Single edits to a nanobody directed at a Haliscomenobacter DUF2493 protein

The target is a DUF2493 domain-containing protein from Haliscomenobacter: MKLLITGSRRATAQDYAGLVAAIQKYAPQASEILHGGAMGADQLAEQYARAQGLPVTVIRPDYTQWPAKVAPLKRNHQLVALADGVIALYKGKRKGGTAYTARLAQDAGKLLVELHDSGEYTPGEQLSMPI

The starting nanobody, numbered sequentially and not by an antibody scheme, is: QVQLQESGGGLVQAGGSLRLSCAASGTISSINLWGWYRQAPGKEREFVATIDSFGGTYYADSVKGRFTISRDNAKNTVYLQMNSLKPEDTAVYYCAVLVFSLRPGGGDSEYWGQGTQVTVSS

Folding the sequences together gives this model.
Amino acid sequence: MKLLITGSRRATAQDYAGLVAAIQKYAPQASEILHGGAMGADQLAEQYARAQGLPVTVIRPDYTQWPAKVAPLKRNHQLVALADGVIALYKGKRKGGTAYTARLAQDAGKLLVELHDSGEYTPGEQLSMPI
Amino acid sequence: QVQLQESGGGLVQAGGSLRLSCAASGTISSINLWGWYRQAPGKEREFVATIDSFGGTYYADSVKGRFTISRDNAKNTVYLQMNSLKPEDTAVYYCAVLVFSLRPGGGDSEYWGQGTQVTVSS
Repeated sequence: MKLLITGSRRATAQDYAGLVAAIQKYAPQASEILHGGAMGADQLAEQYARAQGLPVTVIRPDYTQWPAKVAPLKRNHQLVALADGVIALYKGKRKGGTAYTARLAQDAGKLLVELHDSGEYTPGEQLSMPI
Repeated sequence: QVQLQESGGGLVQAGGSLRLSCAASGTISSINLWGWYRQAPGKEREFVATIDSFGGTYYADSVKGRFTISRDNAKNTVYLQMNSLKPEDTAVYYCAVLVFSLRPGGGDSEYWGQGTQVTVSS
């Protein structure tokens, strides 16, 4: 099972234990970690994969081909296409690129777990997309 | 297998308005990004606006507040409403669409229109 970990660039080491607990609870069969190569949640994903001896696939935005407002969206589509499931880690409101990626996973019928700094969102809760 | 046709370009006085349209023929999935780009003579193509699969809109700083991107899914058409036009908005405007597959092994595809001229006289 390929597991995409996405989330806030503001995630810190204090969020790691919650992330590990969510992986063990919802995706214990994860055999490969995917992430976007950014700060925060993506670094925690890298840390988890390293601690578990799992292979990692990183897809970064292609700014040589696409503008700054488009490349991250395109990259998020590529990550969700590869993933069997998604764990999204929010700091604060459920918005931005993390919410977009979560909506893609939900619409594709893939496993989706959403974490926030005070717990978990209810499974199956419909997301409002940011504007 | 997707073809894009822009329309609505032309000559307009500074401060005026134009509405560009881009109609797609062929099959487009619901998972796509539509965009507008422009290229002035002697300059590189630059980003203008995009609308994502869920209706989110994104703009270049130079057009924010003056231009509005919108879509009509029933008509497979995206629009660019351009208000308060300036001479520096003079360019060929291109429509583009990125079409994504979320199935394993599926790729993405990009399609571009032929462009429509917008000329803003001072």

Nothing here has been assayed; all structures and effects on binding are computed predictions.

The first mutant changes binder aspartate 52 to isoleucine, an edit that appears highly detrimental to predicted binding. Asp52 lies in CDR2 and rests against Tyr100 on a target helix. With isoleucine there, the nanobody cannot be placed reliably on the target, which suggests that a nearby aromatic ring is not enough to make this a site for a branched hydrocarbon. The starting design is kept.

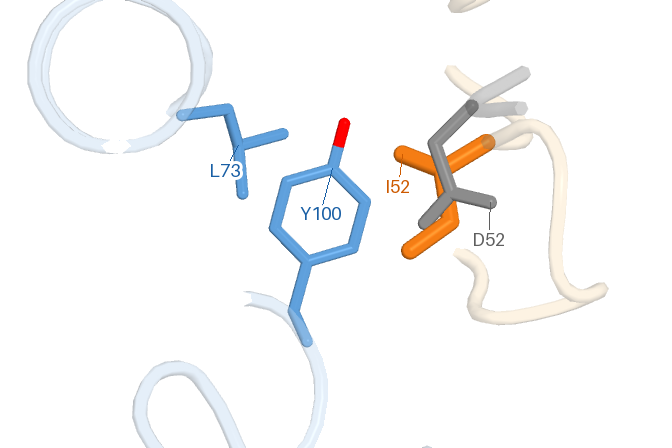
Binder aspartate 52 to isoleucine, with the old side chain in gray, the new one in orange, and target Leu73 and Tyr100 in blue. Here and below, any dashes link polar atoms that lie close in one sampled model; the text goes by what most predictions agree on, which may be fewer bonds.

In terms of predicted binding, changing tyrosine 58 to leucine makes the nanobody far inferior to the best design so far. Tyr58, also in CDR2, lies against target Lys69 and Leu73, whereas the mutant has no dependable binding arrangement. Leucine is hydrophobic but may lack the reach and flat surface of the tyrosine ring.

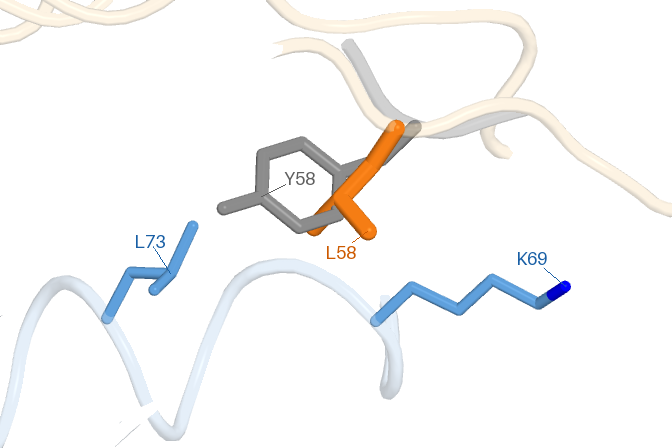
Binder tyrosine 58 to leucine, shown with target Lys69 and Leu73.

The main point about changing binder tyrosine 58 to serine is that it weakens the modelled interaction. The packing with target Lys69 and Leu73 gives way to an uncertain placement. Serine retains a hydroxyl but holds it close to the backbone, probably too far back to stand in for tyrosine.

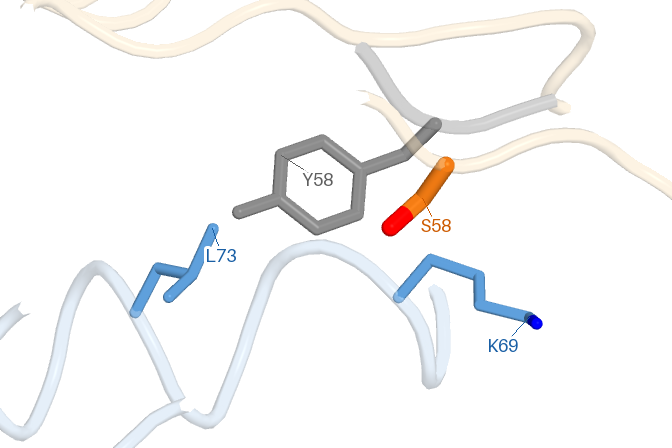
Binder tyrosine 58 to serine, beside target Lys69 and Leu73.

On this prediction, changing binder serine 53 to aspartate would make binding weaker. Ser53 in CDR2 only grazes target His77 and Tyr100, and aspartate keeps just the marginal contact with Tyr100. Elsewhere, binder Asp108 gains packing against target Lys74. These small differences do not clearly explain the decline.

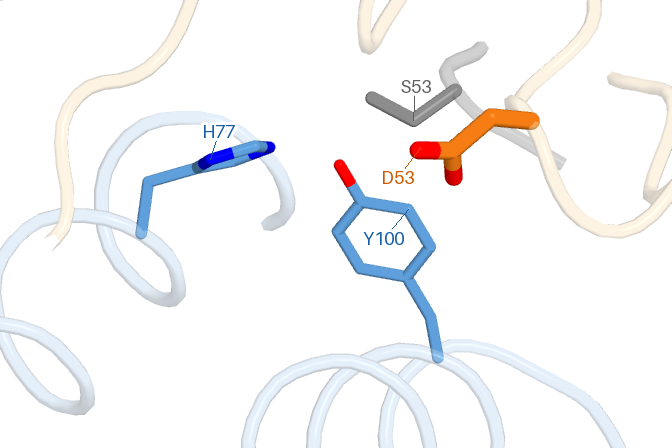
Binder serine 53 to aspartate, near target His77 and Tyr100.

Changing tyrosine 58 to asparagine is predicted to give a much worse binder. Where the ring met target Lys69 and Leu73, no trustworthy contacts can now be assigned. A short polar amide apparently cannot replace the broad surface that tyrosine offers to these side chains.

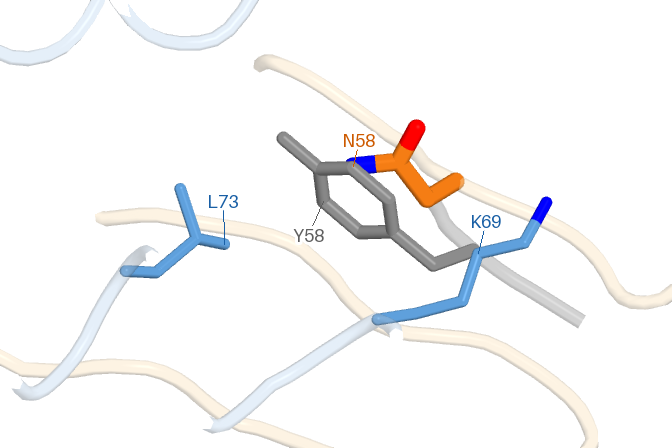
Binder tyrosine 58 to asparagine, with target Lys69 and Leu73.

The edit of binder phenylalanine 54 to glutamate appears very harmful to modelled binding. Phe54 in CDR2 sits against Tyr100, Arg103 and Leu104 along one target helix, and the mutant yields no well-defined complex. Glutamate could in principle pair with the arginine, but the patch seems to favor a ring that can cover its aromatic and aliphatic surfaces.

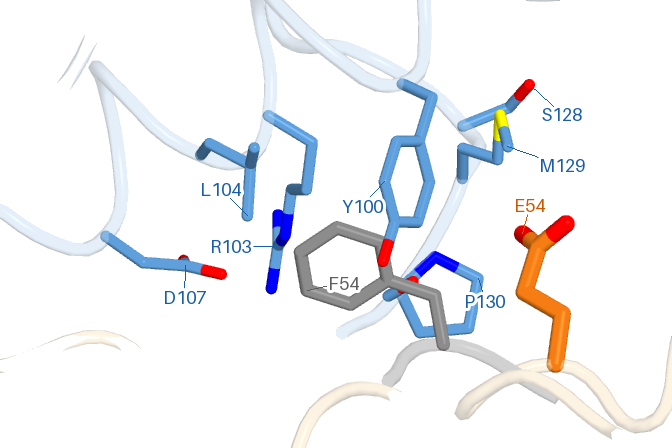
Binder phenylalanine 54 to glutamate, with target Tyr100, Arg103, Leu104, Asp107, Ser128, Met129 and Pro130.

As a binder, the mutant with aspartate 52 changed to asparagine is expected to fall far below the best design so far. Aspartate contacts target Tyr100, while asparagine leaves the nanobody's position unresolved. The two side chains are nearly the same shape, so the charge or hydrogen-bonding pattern of the carboxylate may matter, although the contact with Tyr100 does not reveal how.

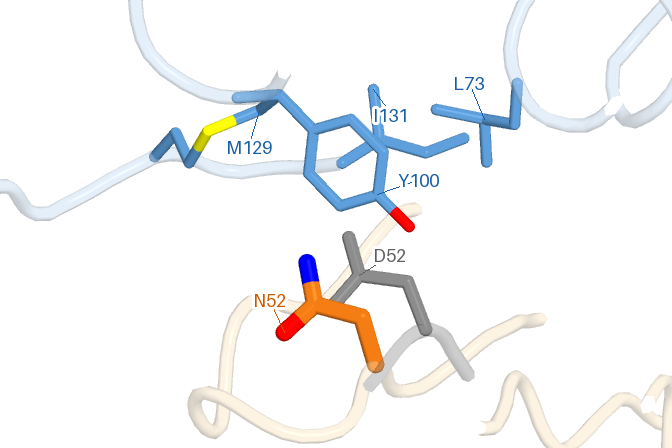
Binder aspartate 52 to asparagine, with target Leu73, Tyr100, Met129 and Ile131.

What matters about changing binder aspartate 52 to glycine is that it greatly weakens the predicted interaction. The side chain that met target Tyr100 is gone, and no credible docked arrangement emerges. Glycine may also loosen CDR2, but loss of the carboxylate is the feature it shares with isoleucine and asparagine.

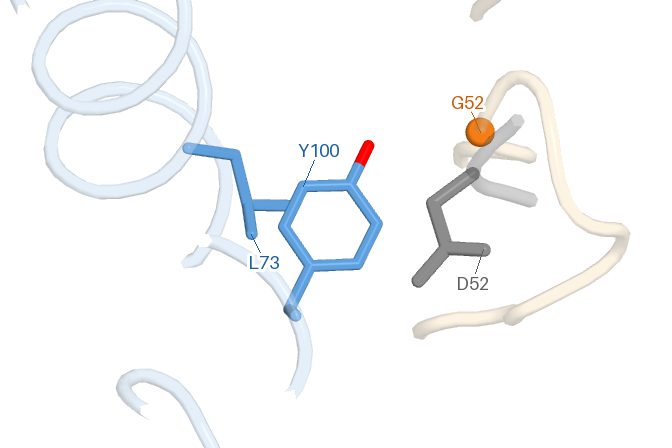
Binder aspartate 52 to glycine, near target Leu73 and Tyr100.

As modelled, changing binder tyrosine 58 to histidine would make binding much weaker. The complex is too uncertain to say whether histidine reaches target Lys69 and Leu73 as tyrosine does. Its ring is smaller and more polar, so aromatic character alone seems insufficient. The starting nanobody remains the best design so far.

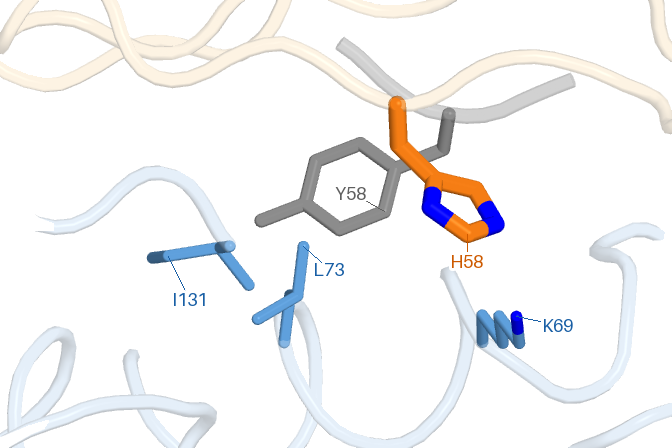
Binder tyrosine 58 to histidine, with target Lys69, Leu73 and Ile131.

Changing leucine 102 to proline is predicted to give a better binder. Leu102 in CDR3 rests on target Val80, whereas proline only brushes target Ala81. The gains lie elsewhere, as binder Leu33 now meets target Val70, binder Tyr58 meets target Gly96, and binder Phe100 meets target Trp66. Proline restricts the backbone and may hold the loop in a shape that seats the rest of the nanobody better. This edit is carried forward.

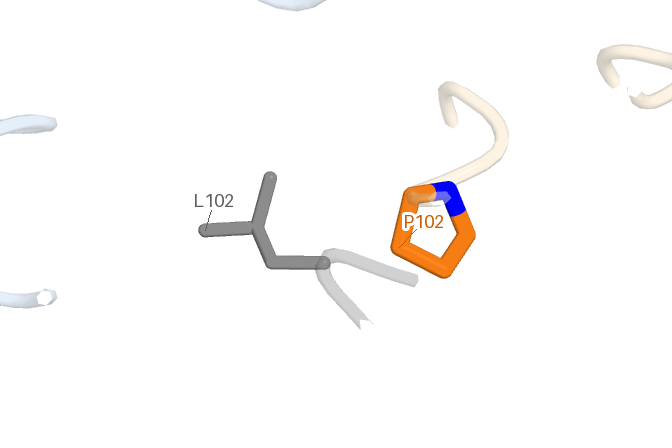
Binder leucine 102 to proline, with the old binder overlaid on the new pose and no target residue close enough to be drawn.

On the Pro102 background, changing binder tyrosine 58 to isoleucine appears strongly detrimental to computed binding. Tyrosine here lies against target Leu73 and Gly96, and the mutant cannot be positioned with any certainty. As with leucine, an aliphatic side chain seems a poor substitute for the phenol ring.

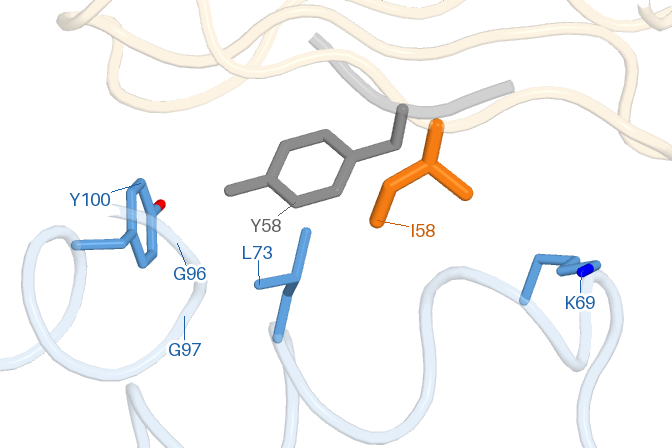
Binder tyrosine 58 to isoleucine, with target Lys69, Leu73, Gly96, Gly97 and Tyr100.

In terms of predicted binding, changing leucine 98 to lysine makes the nanobody inferior to the best design so far. Either side chain at this CDR3 position contacts Trp66 in a target loop. With lysine, however, binder Glu110 loses its own contact with Trp66, and binder Tyr58 parts from target Gly96. A flexible, charged side chain may disturb a local fit that compact leucine supports.

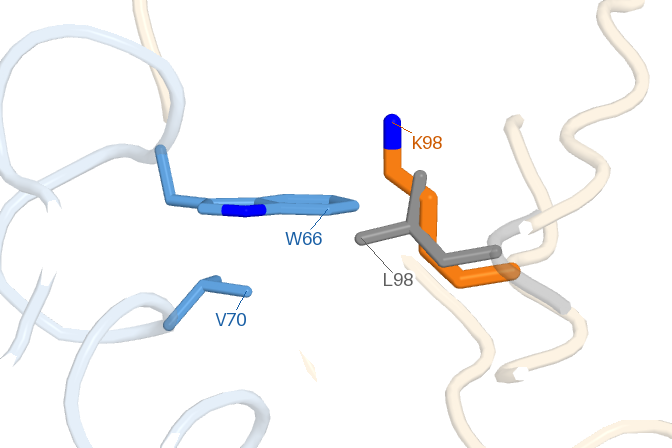
Binder leucine 98 to lysine, beside target Trp66 and Val70.

The main effect of changing binder leucine 98 to tyrosine is a much weaker modelled interaction. Tyrosine keeps target Trp66 and adds Val70, while binder Phe100 gains target Val70 and Leu73. In exchange, the binder's framework residue Phe47 loses target Pro67 and Val70, and binder Phe54 loses target Asp107. The larger ring plausibly makes its local contacts at the expense of the wider interface, and Leu98 is retained.

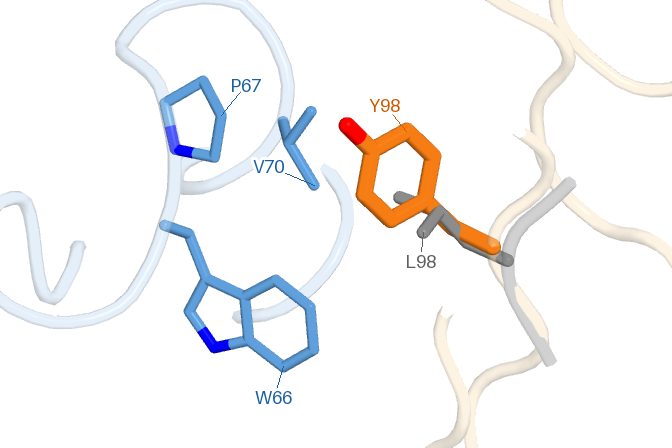
Binder leucine 98 to tyrosine, with target Trp66, Pro67 and Val70.

On this prediction, changing binder phenylalanine 54 to tyrosine would make binding stronger. The ring keeps its packing against target Tyr100, Arg103, Leu104 and Asp107, and the residue now also forms a hydrogen bond to Asp107. Binder Asn32 loses contact with target His77. The benefit probably comes from offering a hydroxyl to the carboxylate at the edge of the patch while preserving the aromatic surface that glutamate lacked. Tyr54 is carried forward with Pro102.

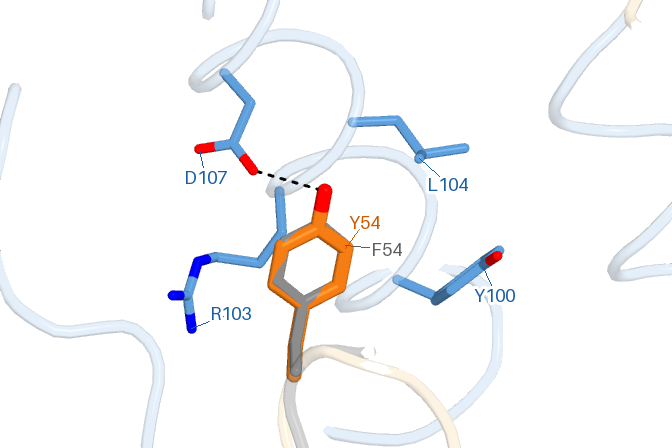
Binder phenylalanine 54 to tyrosine, with target Tyr100, Arg103, Leu104 and Asp107.

Changing serine 53 to phenylalanine is expected to produce a far worse binder. Serine makes only glancing contact with target Tyr100, yet the mutant has no reliable placement. Taken with the aspartate result, this suggests that the position suits a small, neutral residue, perhaps because it lies between binder Asp52 and Tyr54, which both engage that same target tyrosine.

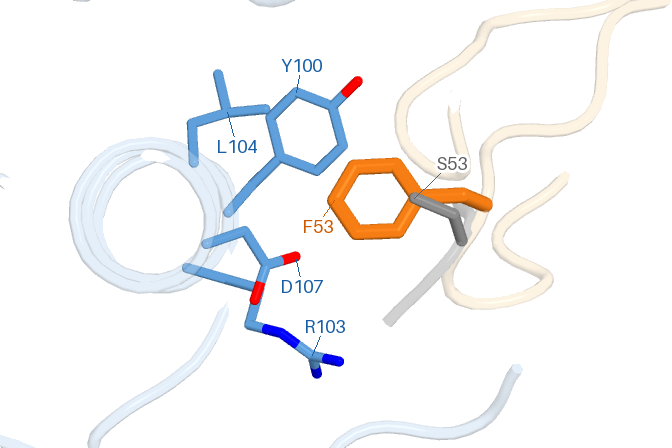
Binder serine 53 to phenylalanine, with target Tyr100, Arg103, Leu104 and Asp107.

With Pro102 and Tyr54 in place, changing binder aspartate 52 to isoleucine leaves predicted binding far below that of the best design so far. This time a complex can be modelled, but the nanobody shifts. Isoleucine touches target Leu73 as well as Tyr100, and binder Tyr58, Leu98 and Phe100 gain target Lys69, Lys74 and Val80, respectively. Meanwhile, binder Leu33 loses target Leu73, and binder Phe47 loses target Lys69 and Val70. Aspartate may help set an orientation whose loss the new packing cannot offset.

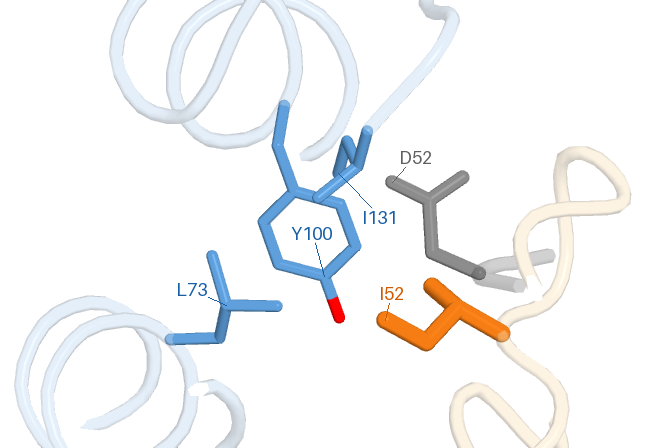
Binder aspartate 52 to isoleucine, with target Leu73, Tyr100 and Ile131.

The point to note about changing binder glycine 105 to tyrosine is that it leaves the predicted interaction about the same. Gly105 in CDR3 skims target Gln78, and tyrosine comes only lightly against target Ile59, Gln78 and Leu82. Binder Tyr37 gains packing with target Pro67, and binder Pro104 gains a backbone hydrogen bond to target Gln78, without a clear net benefit. The position seems peripheral enough to accommodate a large ring, and the edit is not kept.

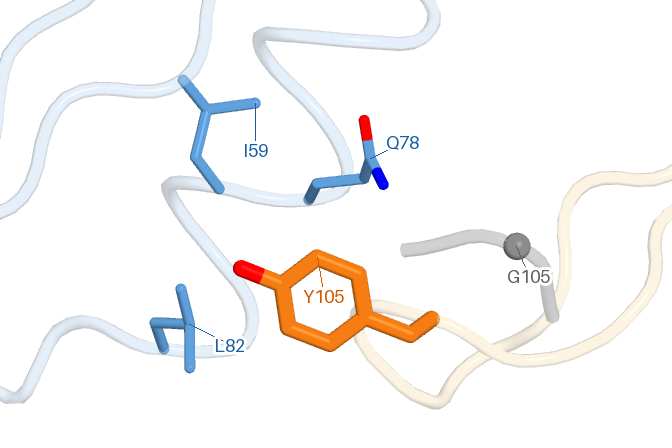
Binder glycine 105 to tyrosine, with the old binder overlaid on the new pose and target Ile59, Gln78 and Leu82 drawn.

The best design overall carries two edits, leucine 102 to proline and phenylalanine 54 to tyrosine. It is predicted to bind far better than the starting nanobody, and its interface is modelled with moderate confidence.

Its sequence is: QVQLQESGGGLVQAGGSLRLSCAASGTISSINLWGWYRQAPGKEREFVATIDSYGGTYYADSVKGRFTISRDNAKNTVYLQMNSLKPEDTAVYYCAVLVFSPRPGGGDSEYWGQGTQVTVSS

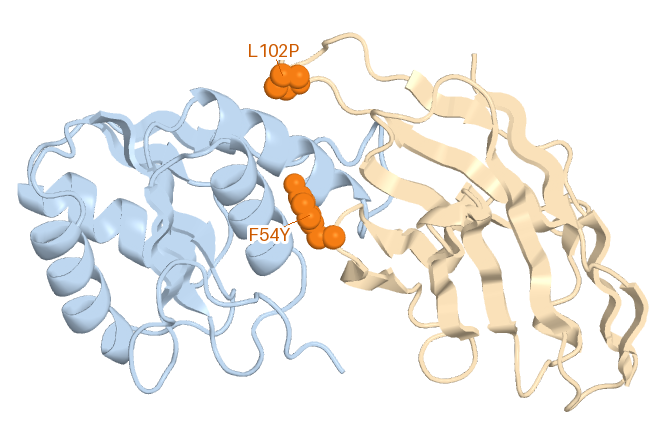
The whole final complex, with the target in pale blue, the binder in pale orange, and the edited binder side chains Tyr54 and Pro102 as orange spheres.

The predictions favor a binder that presents two tyrosines and an aspartate from CDR2. Position 54 is best served by a ring that covers target Tyr100, Arg103 and Leu104 and can hydrogen bond to Asp107. Position 58 favors tyrosine, which in the final model lies against target Leu73 and Gly96 and hydrogen bonds to the Gly96 backbone. That combination of reach, ring and hydroxyl may explain why leucine, isoleucine, serine, asparagine and histidine all fall short. Position 52 favors aspartate against target Tyr100, even over the similar asparagine, with a small serine beside it at 53.

Across the rest of the modelled interface, binder Leu98, Phe100, Asp108 and Glu110 gather around target Trp66. Target Lys74 forms a salt bridge with binder Asp108 and a backbone hydrogen bond with binder Ser101, while binder Phe100 rests on target Lys74 and His77. Binder Leu33 covers target Val70 and Leu73, and binder Phe47 covers target Pro67, Lys69 and Val70. Of these binder positions only 98 is varied, so the case for hydrophobic side chains at 33, 47 and 100 and an acid at 108 rests on contacts alone. Proline is favored at 102, probably for loop shape, and tyrosine at 105 offers no clear gain.

The predictions argue against replacing binder Asp52 or Tyr58, putting an acid at 53 or 54, adding bulk at 53, or exchanging Leu98 for a charged or larger residue. They also disfavor edits that win local contacts while drawing binder Phe47 away from the target.